The target was a bacterial four-helix bundle protein: MANIEIMKQIIRSSGSVGANYIEANEALSKKDFAMRVKICRKEAKESRYWLKLIEVMGEDTEKRRQSLINEATELMKIFGSIVEKVK

The starting antibody Fv, numbered sequentially along each chain, was: VH: EVKLEESGGGLVQPGRSMKLSCVASGFTSDDPNINWVRQSPEKGLEWIAQINVLDGEVETYYSDSVKGRFTISRDDSKSSVYLQMKNLRSEDMGIYYCTWSEVTMENWGQGTSVTVSS VL: DVVMTQTPLSLPVSLGDQASISCRSSQSLLILFGFNNLHWYLQKPGQSPKLLIHRASNRASGVPDRFSGSGSGTDFTLKISRVEAEDLGVYFCSQSLQYPLTFGGGTKLELK

A model of the two together, with the target as the first chain:
């Protein structure tokens, strides 16, 4: 039960990251683009936070949890680098 | 530009300890991702350890081959990262590089040689 | 662990040849937004590795445009359109998605 509810949070955060990146690519200025990418990084960080907190049952689900943590971490790094390059 | 200099390598007997240092200059990021990577003829390039800073949160990661024996640490006041290596084995022999990265390993030092011999 | 397999192990060329190096990962390196966590390095004799390509297809600063990377998921290729003497050395691919971080075994680009 707790795993299902927390996984719904993770899915929602991942979808929000996608939506914000699409909006960033349609930005009208460098400042607008940078702000939208910062939001993408923040959403990835939130997803990572929730993934680190969930308790999962079974080796396969734990492996998937760790894989998603790694993906969120890489997204944070990539978006951070993009923001630095735009400055 | 980022510049990295490793030091502390040399000859060491099996079972003994050694501490490597990496001094960095020219950092432009607040959240560095710093790795130690070693190179040997037998295993090629092998990632050893990472110290990662994400929004002030410090995390460390280790390869299974060194977990429990090696410790990565940092001293921001000296712009330095260290690799404390304990209970060295012949399999630990090689050239050790430190790397600095925002996303991947963009910057590499010149390496410091570690020889483990009786 | 993610296994990185490079082919060929040795690639003899003449200067001016086109060269192509393959890297295959045991797991997909593709994440959201189409990013691939696959990187290419060149190590010249007596030197440390140098980043050539990050995230499959992005040339690092100062890397000539005769170098190009392509591929996605598990299959990646590094191409050199016209090999120059300064391009000789050992090429490595690496992945940065899963711990432990892993490298390919290398491809030695050498003169015939």
């Amino acid at each position: 039960m707790a795993n299902i509810e927390i996984m719904k949070q993770i899915i929602r955060s991942s979808g929000s990251v996608g939506a914000n990146y699409i909006e960033a690519n349609e930005a009208l200025s460098k400042k607008d683009f940078a702000m939208r990418v910062k939001i993408c990084r923040k959403e990835a960080k939130e997803s990572r936070y929730w993934l680190k907190l969930i308790e999962v049952m079974g080796e396969d689900t734990e492996k998937r949890r760790q894989s998603l943590i790694n993906e969120a971490t890489e997204l944070m790094k990539i978006f951070g680098s993009i923001v630095e390059k735009v400055k | 530009e980022v510049k990295l200099e490793e030091s502390g390598g040399g000859l060491v007997q099996p079972g003994r300890s050694m501490k490597l240092s990496c001094v960095a200059s020219g950092f432009t990021s607040d959240d560095p991702n710093i790795n130690w990577v070693r190179q040997s003829p037998e295993k090629g390039l092998e990632w050893i350890a990472q110290i990662n800073v994400l929004d002030g949160e410090v995390e460390t990661y280790y390869s299974d081959s060194v977990k429990g024996r090696f410790t990565i640490s940092r001293d921001d006041s000296k712009s330095s990262v260290y690799l404390q290596m304990k209970n060295l084995r012949s399999e630990d022999m090689g050239i050790y590089y430190c790397t600095w990265s925002e996303v991947t390993m963009e910057n590499w030092g010149q390496g410091t040689s570690v020889t483990v011999s009786s | 662990d993610v296994v990185m397999t490079q082919t060929p192990l040795s690639l003899p060329v003449s200067l001016g040849d086109q060269a192509s190096i393959s890297c295959r990962s045991s797991q997909s390196l593709l994440i959201l937004f189409g990013f691939n966590n696959l990187h290419w390095y060149l190590q010249k004799p007596g030197q440390s590795p140098k980043l050539l390509i990050h995230r499959a297809s992005n040339r690092a600063s100062g890397v000539p445009d005769r170098f190009s990377g392509s591929g996605s998921g598990t299959d990646f290729t590094l191409k050199i359109s016209r090999v120059e003497a300064e391009d000789l050395g050992v090429y490595f691919c690496s992945q940065s998605l899963q711990y432990p971080l892993t490298f390919g075994g290398g491809t030695k680009l050498e003169l015939k």

All structures and outcomes below were computed, and no binding was measured.

The first variant carried VL L97F, in CDR-L3, where the leucine packed against target E71. Predicted binding deteriorated, and the starting design remained the template. The variant could not be placed reliably on the target, perhaps because the larger ring did not fit this particular binding arrangement.

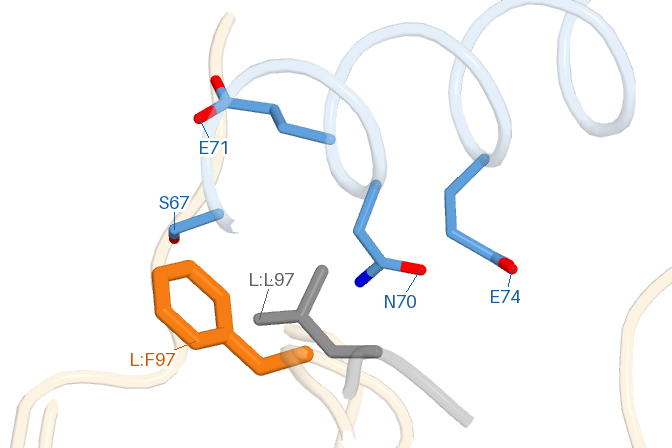
VL L97F near target S67, N70, E71 and E74, with the old side chain gray, the new one orange and target residues blue. Dashes in these pictures mark polar contacts in a single prediction; the discussion ignores those that don't recur across predictions.

VL Y99A removed a CDR-L3 ring that only grazed target N70. The mutation was harmful to predicted binding and was dropped. No dependable pose emerged. So light a contact did not explain the loss, though the tyrosine may have supported the loop.

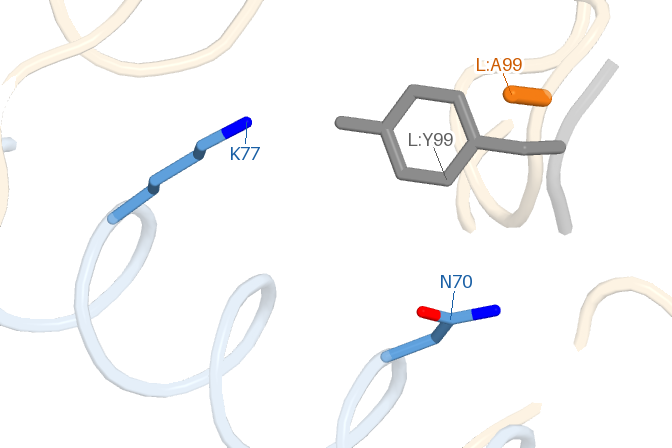
VL Y99A with target N70 and K77.

VL I31T changed a CDR-L1 isoleucine that packed against target E71 and L75. With it, the Fv became a much tighter binder in the model, and this variant became the template. The threonine packed against target L68 and E71 and hydrogen-bonded to E71. The pose shifted: VL F33 gained packing on target S14, S47 and E71, while VH D31 and D55 lost salt bridges to target R41, and VH D55 its packing on target K45. Giving the glutamate a hydroxyl partner probably favored the new arrangement.

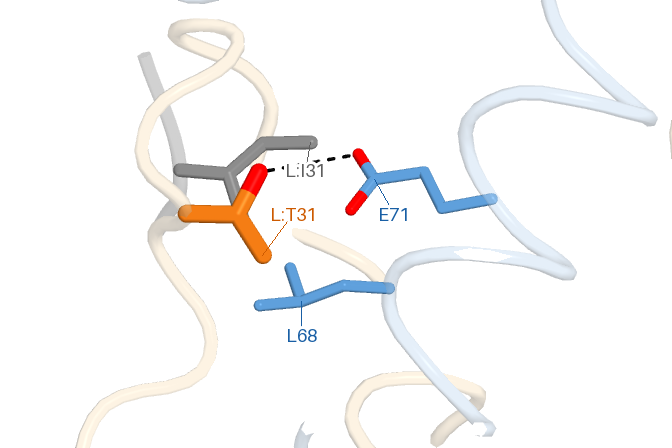
VL I31T with target L68 and E71, the old binder overlaid on the new pose.

VL F33L replaced the CDR-L1 ring now nestled among target S14, V17, S47, L68, E71, A72 and L75. Predicted binding deteriorated sharply, and the template was kept. The pose became uncertain. Leucine is hydrophobic too, but probably could not fill the pocket as a broad, flat ring did.

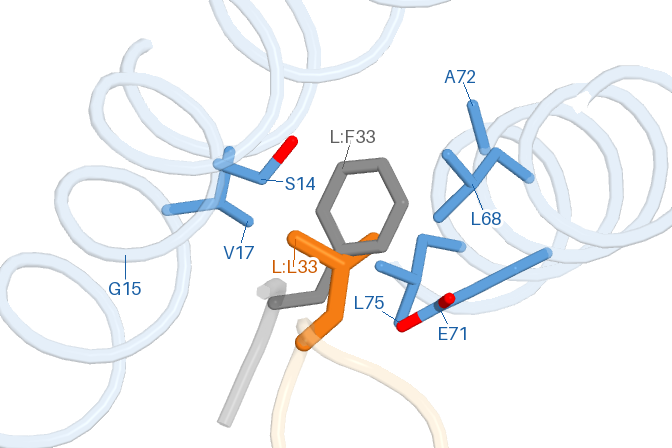
VL F33L with target S14, V17, L68, E71, A72 and L75.

VL F35Y added a hydroxyl to a CDR-L1 ring that rested on target Y21 and L75. This was very harmful to computed binding and was discarded. No reliable complex was found, suggesting that the site had little tolerance for extra length or polarity at the ring's tip.

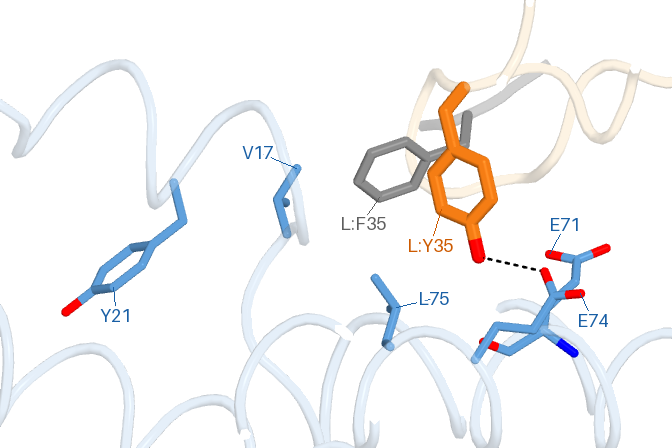
VL F35Y with target V17, Y21, E71, E74 and L75.

VL N37D put a charge on a CDR-L1 position that hydrogen-bonded to target E71. The Fv became a much weaker predicted binder, so the asparagine stayed. The aspartate lay close to the like-charged target E74. The pose moved, and VL T31 lost its hydrogen bond to target E71 and its packing on L68. Repulsion probably outweighed the gains, which included a restored salt bridge from VH D55 to target R41.

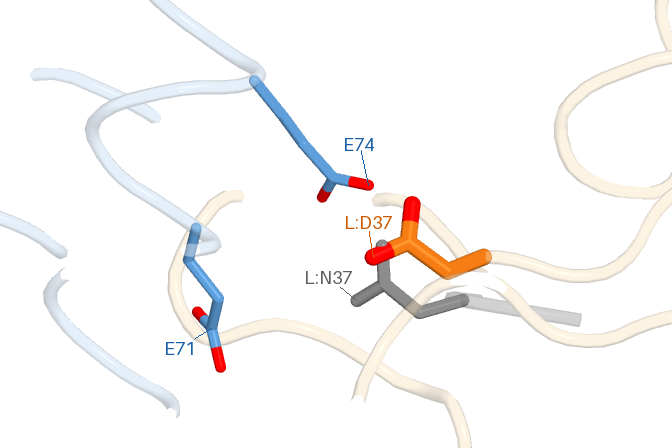
VL N37D with target E71 and E74.

VH V103I lengthened a CDR-H3 valine that just brushed target I78. Predicted binding improved, and the mutation joined VL I31T in the template. The isoleucine packed against target I78, its extra carbon probably closing a gap between the two hydrophobic side chains.

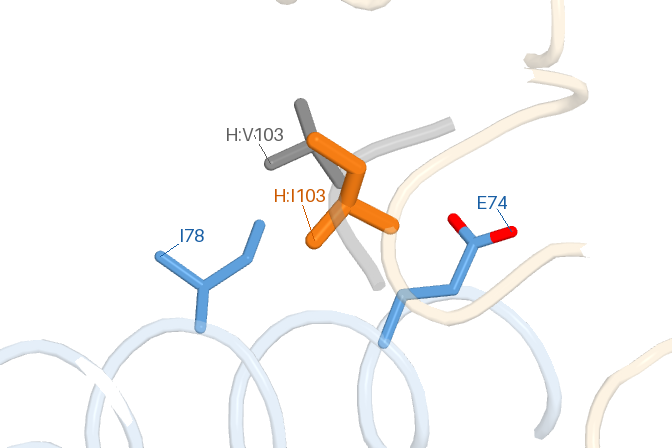
VH V103I with target E74 and I78.

VL F35I exchanged the ring on target Y21 and L75 for a branched aliphatic group. It was very harmful to modelled binding and was not kept. The isoleucine held on to target Y21 but lost L75, and the pose shifted. VH N52 and L54 gained contacts with target E74, while the salt bridge from VL R55 to E74 and the backbone hydrogen bond between VL Y99 and target S67 disappeared. The smaller side chain apparently could not span both of the ring's partners.

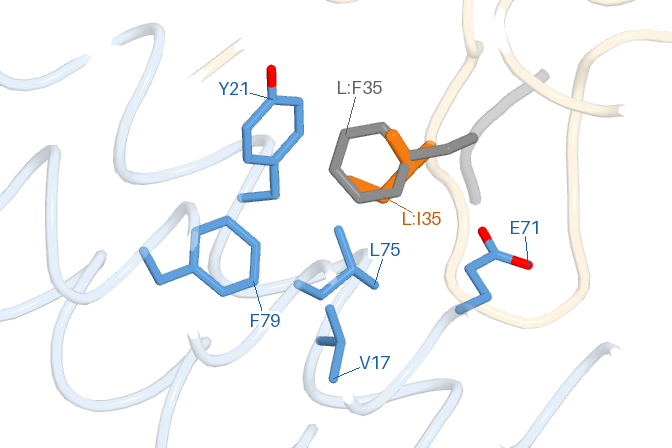
VL F35I with target V17, Y21, E71, L75 and F79.

VL L32S shortened a CDR-L1 leucine that packed against target S14. The Fv was predicted to bind much more weakly, and the template stood. No convincing pose remained. The leucine may have provided nonpolar cover beside VL F33 that a small polar residue could not.

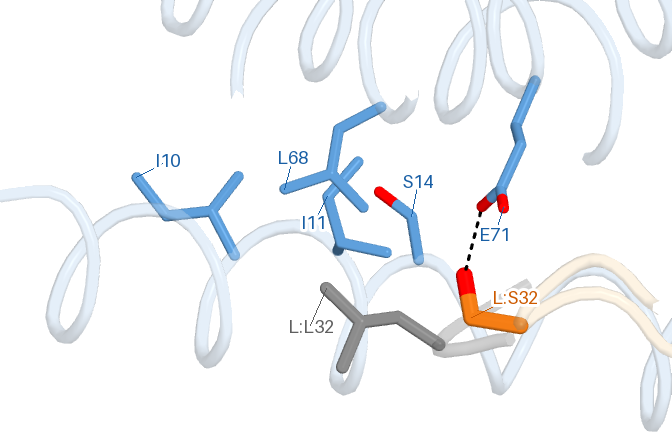
VL L32S with target I10, I11, S14, L68 and E71.

VL F35K placed a flexible, positively charged side chain where the ring met target Y21 and L75. Computed binding deteriorated severely, and the variant was set aside. Its position on the target was unresolved. A charge was probably costly on this largely hydrophobic patch, even with target E71 nearby.

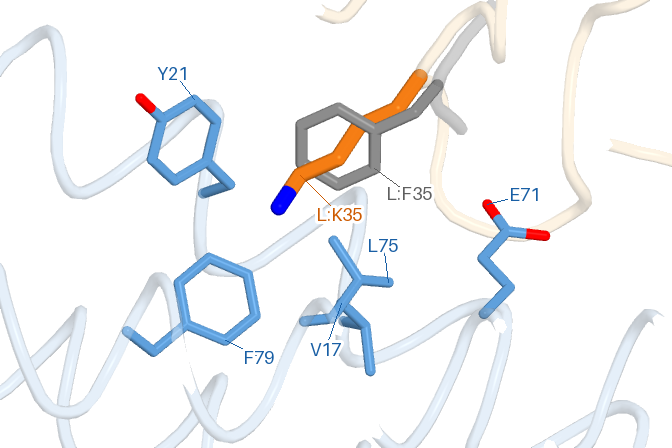
VL F35K, overlaid on the template's pose, with target V17, Y21, E71, L75 and F79.

VL F35L offered target Y21 and L75 a leucine in place of the same ring. This was very harmful to predicted binding, and the phenylalanine was retained. Leucine kept target L75 but lost Y21, the reverse of isoleucine, although VL Q27 gained a hydrogen bond to target R64. Together, the substitutions suggested that this site needed a nonpolar ring wide enough to reach both residues.

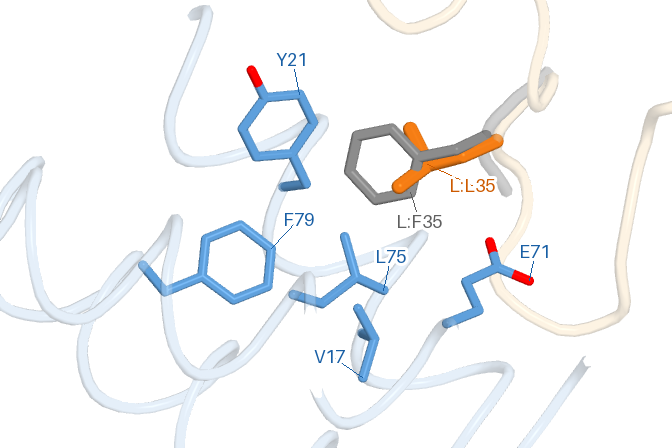
VL F35L with target V17, Y21, E71, L75 and F79.

VL L97F was tried again, now on the template carrying VL I31T/VH V103I, where the leucine made only a glancing contact with target S67. The Fv became a tighter predicted binder, and the mutation was carried forward. The phenylalanine packed against target R64 and formed a backbone hydrogen bond with it. Aromatic rings can lie favorably along arginine side chains, and the earlier pose shift had probably brought this partner within reach. The same mutation thus had opposite effects on two templates.

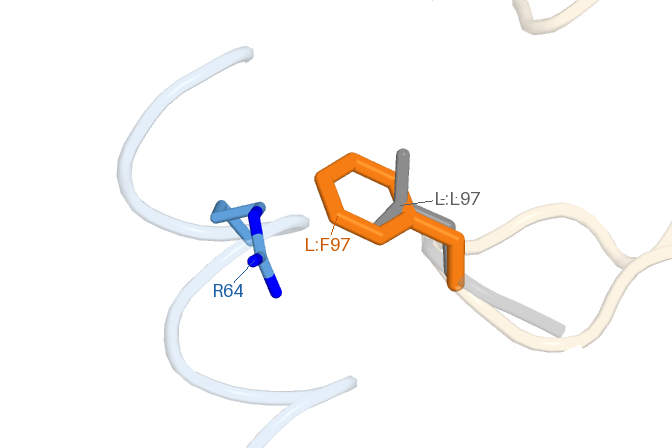
VL L97F with target R64.

VL F33I put a beta-branched residue in place of the ring enclosed by target S14, V17, S47, L68, E71, A72 and L75. Predicted binding deteriorated greatly, and the template was unchanged. As with leucine, no trustworthy pose was obtained, again suggesting that hydrophobicity without the ring's shape was insufficient.

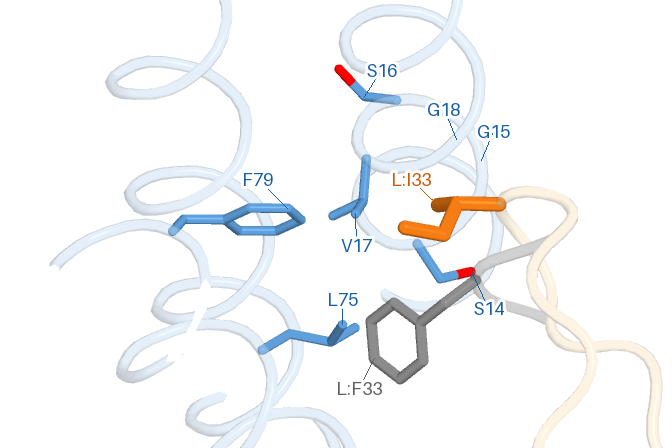
VL F33I, overlaid on the template's pose, with target S14, G15, V17, G18, L75 and F79.

VL F33S reduced that same pocket-filling ring to a small hydroxyl side chain. It was very harmful in the prediction and was rejected. The Fv had no well-defined placement. Serine presumably left the space between target V17, L68 and L75 mostly empty.

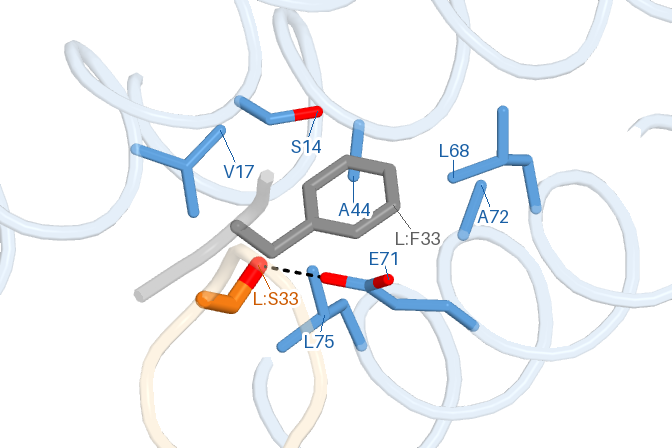
VL F33S with target S14, V17, A44, L68, E71, A72 and L75.

VL L32Q replaced a leucine that, in this template, lightly touched target I10, S14, G15 and L68. The Fv became a far weaker binder in the model, so the leucine stayed. The pose was again uncertain. Such faint contacts did not account for the size of the loss, but both polar replacements had fared badly, hinting at a nonpolar role at the pocket's rim or in shaping CDR-L1.

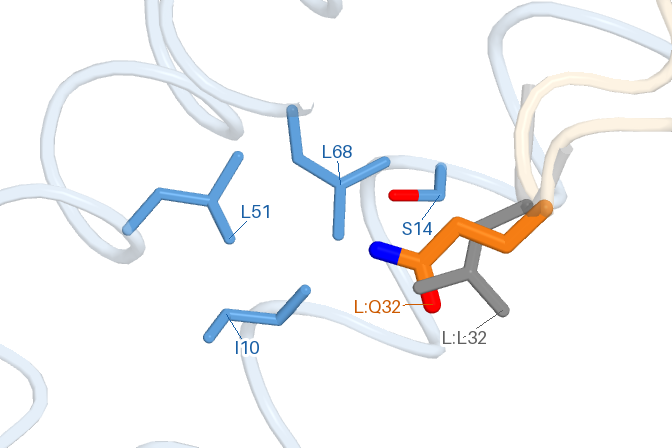
VL L32Q with target I10, S14, L51 and L68.

VL Q98H changed a CDR-L3 glutamine that hydrogen-bonded to target D60 and packed against R64. Predicted binding remained comparable, and the mutation was not adopted. The histidine only skimmed target S67. VL F97 traded its backbone hydrogen bond with target R64 for one with S67 and gained packing on S67 and L68, while VH D64 lost both a salt bridge to target K63 and an unfavorable approach to target E59. These changes may have roughly cancelled.

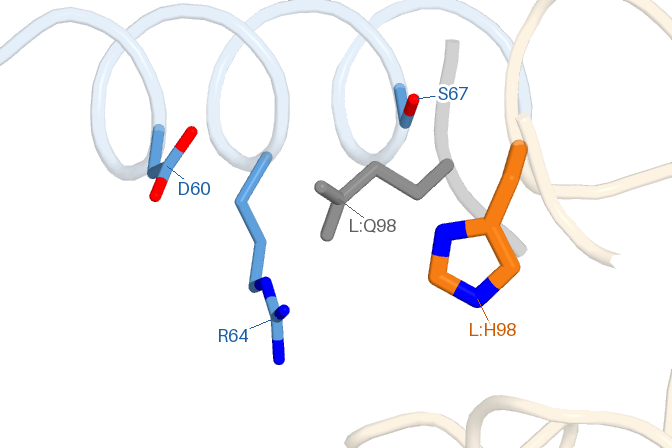
VL Q98H with target D60, R64 and S67.

VL R55Q neutralized a CDR-L2 arginine that formed a salt bridge with target E74. This was essentially inconsequential for predicted binding, and the template was retained. The glutamine made no lasting contact, and VL F97 lost its backbone hydrogen bond to target R64. However, VH N33 gained a hydrogen bond to target E74, VL Q27 gained one to R64, and VL L32 packed against L68, which may have compensated.

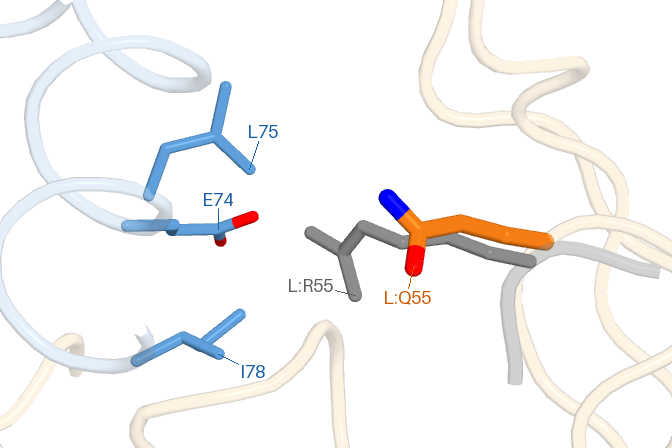
VL R55Q with target E74, L75 and I78.

VL F33H substituted a smaller, polar ring for the one packed against target S14, V17, S47, L68, E71, A72 and L75. The Fv became a much weaker predicted binder, and the variant was dropped. Yet the histidine kept most of that packing, hydrogen-bonded to target S47 and E71, and made a backbone-to-backbone hydrogen bond with G18. Elsewhere, VL F97 lost its hydrogen bond to target R64, while VL Q27 and Q98 each gained one. The contacts alone did not explain the loss. Burying polar atoms may have cost more than the new bonds repaid.

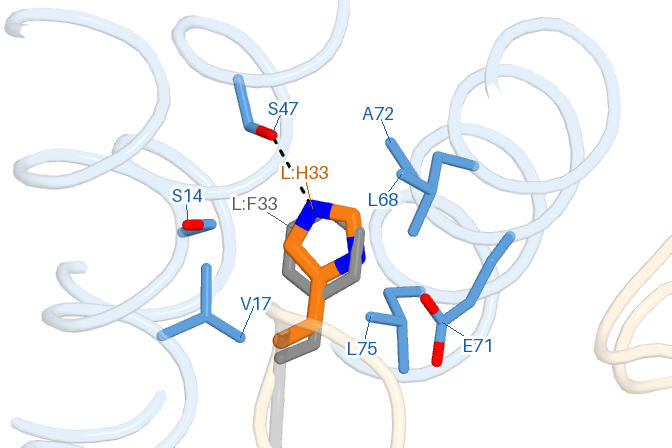
VL F33H with target S14, V17, S47, L68, E71, A72 and L75.

The best design carried VL I31T/L97F and VH V103I. It had a confidently modelled interface and was predicted to bind far better than the starting Fv: VH: EVKLEESGGGLVQPGRSMKLSCVASGFTSDDPNINWVRQSPEKGLEWIAQINVLDGEVETYYSDSVKGRFTISRDDSKSSVYLQMKNLRSEDMGIYYCTWSEITMENWGQGTSVTVSS VL: DVVMTQTPLSLPVSLGDQASISCRSSQSLLTLFGFNNLHWYLQKPGQSPKLLIHRASNRASGVPDRFSGSGSGTDFTLKISRVEAEDLGVYFCSQSFQYPLTFGGGTKLELK

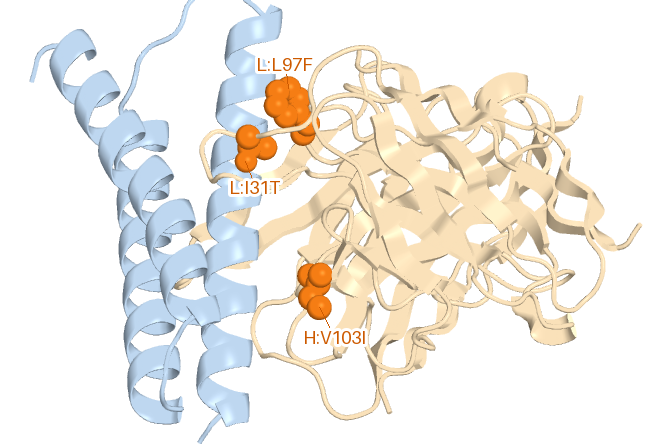
The final complex, with the target pale blue, the binder pale orange and the mutated side chains as orange spheres.

Against this target, the predictions favored an interface built around CDR-L1. They called for phenylalanine at VL 33, in the pocket lined by target V17, L68, A72 and L75, and at VL 35, across target Y21 and L75, with leucine at VL 32. Target E71 was best served by neutral hydrogen-bonding partners, VL T31 and N37. Larger nonpolar side chains helped at VH 103, against target I78, and, once the pose had shifted, at VL 97, against target R64. VL Y99 was worth keeping and ended up along target Q66, S67 and N70. VH E57 and E59 paired with target R48 and K52, and VH L54 packed on target R48, T73 and M76, though none of these three was varied. VL 55 and 98 each tolerated the one substitution tried. The predictions disfavored aliphatic or polar replacements for either CDR-L1 phenylalanine, polar residues at VL 32, and a negative charge at VL 37, beside target E71 and E74.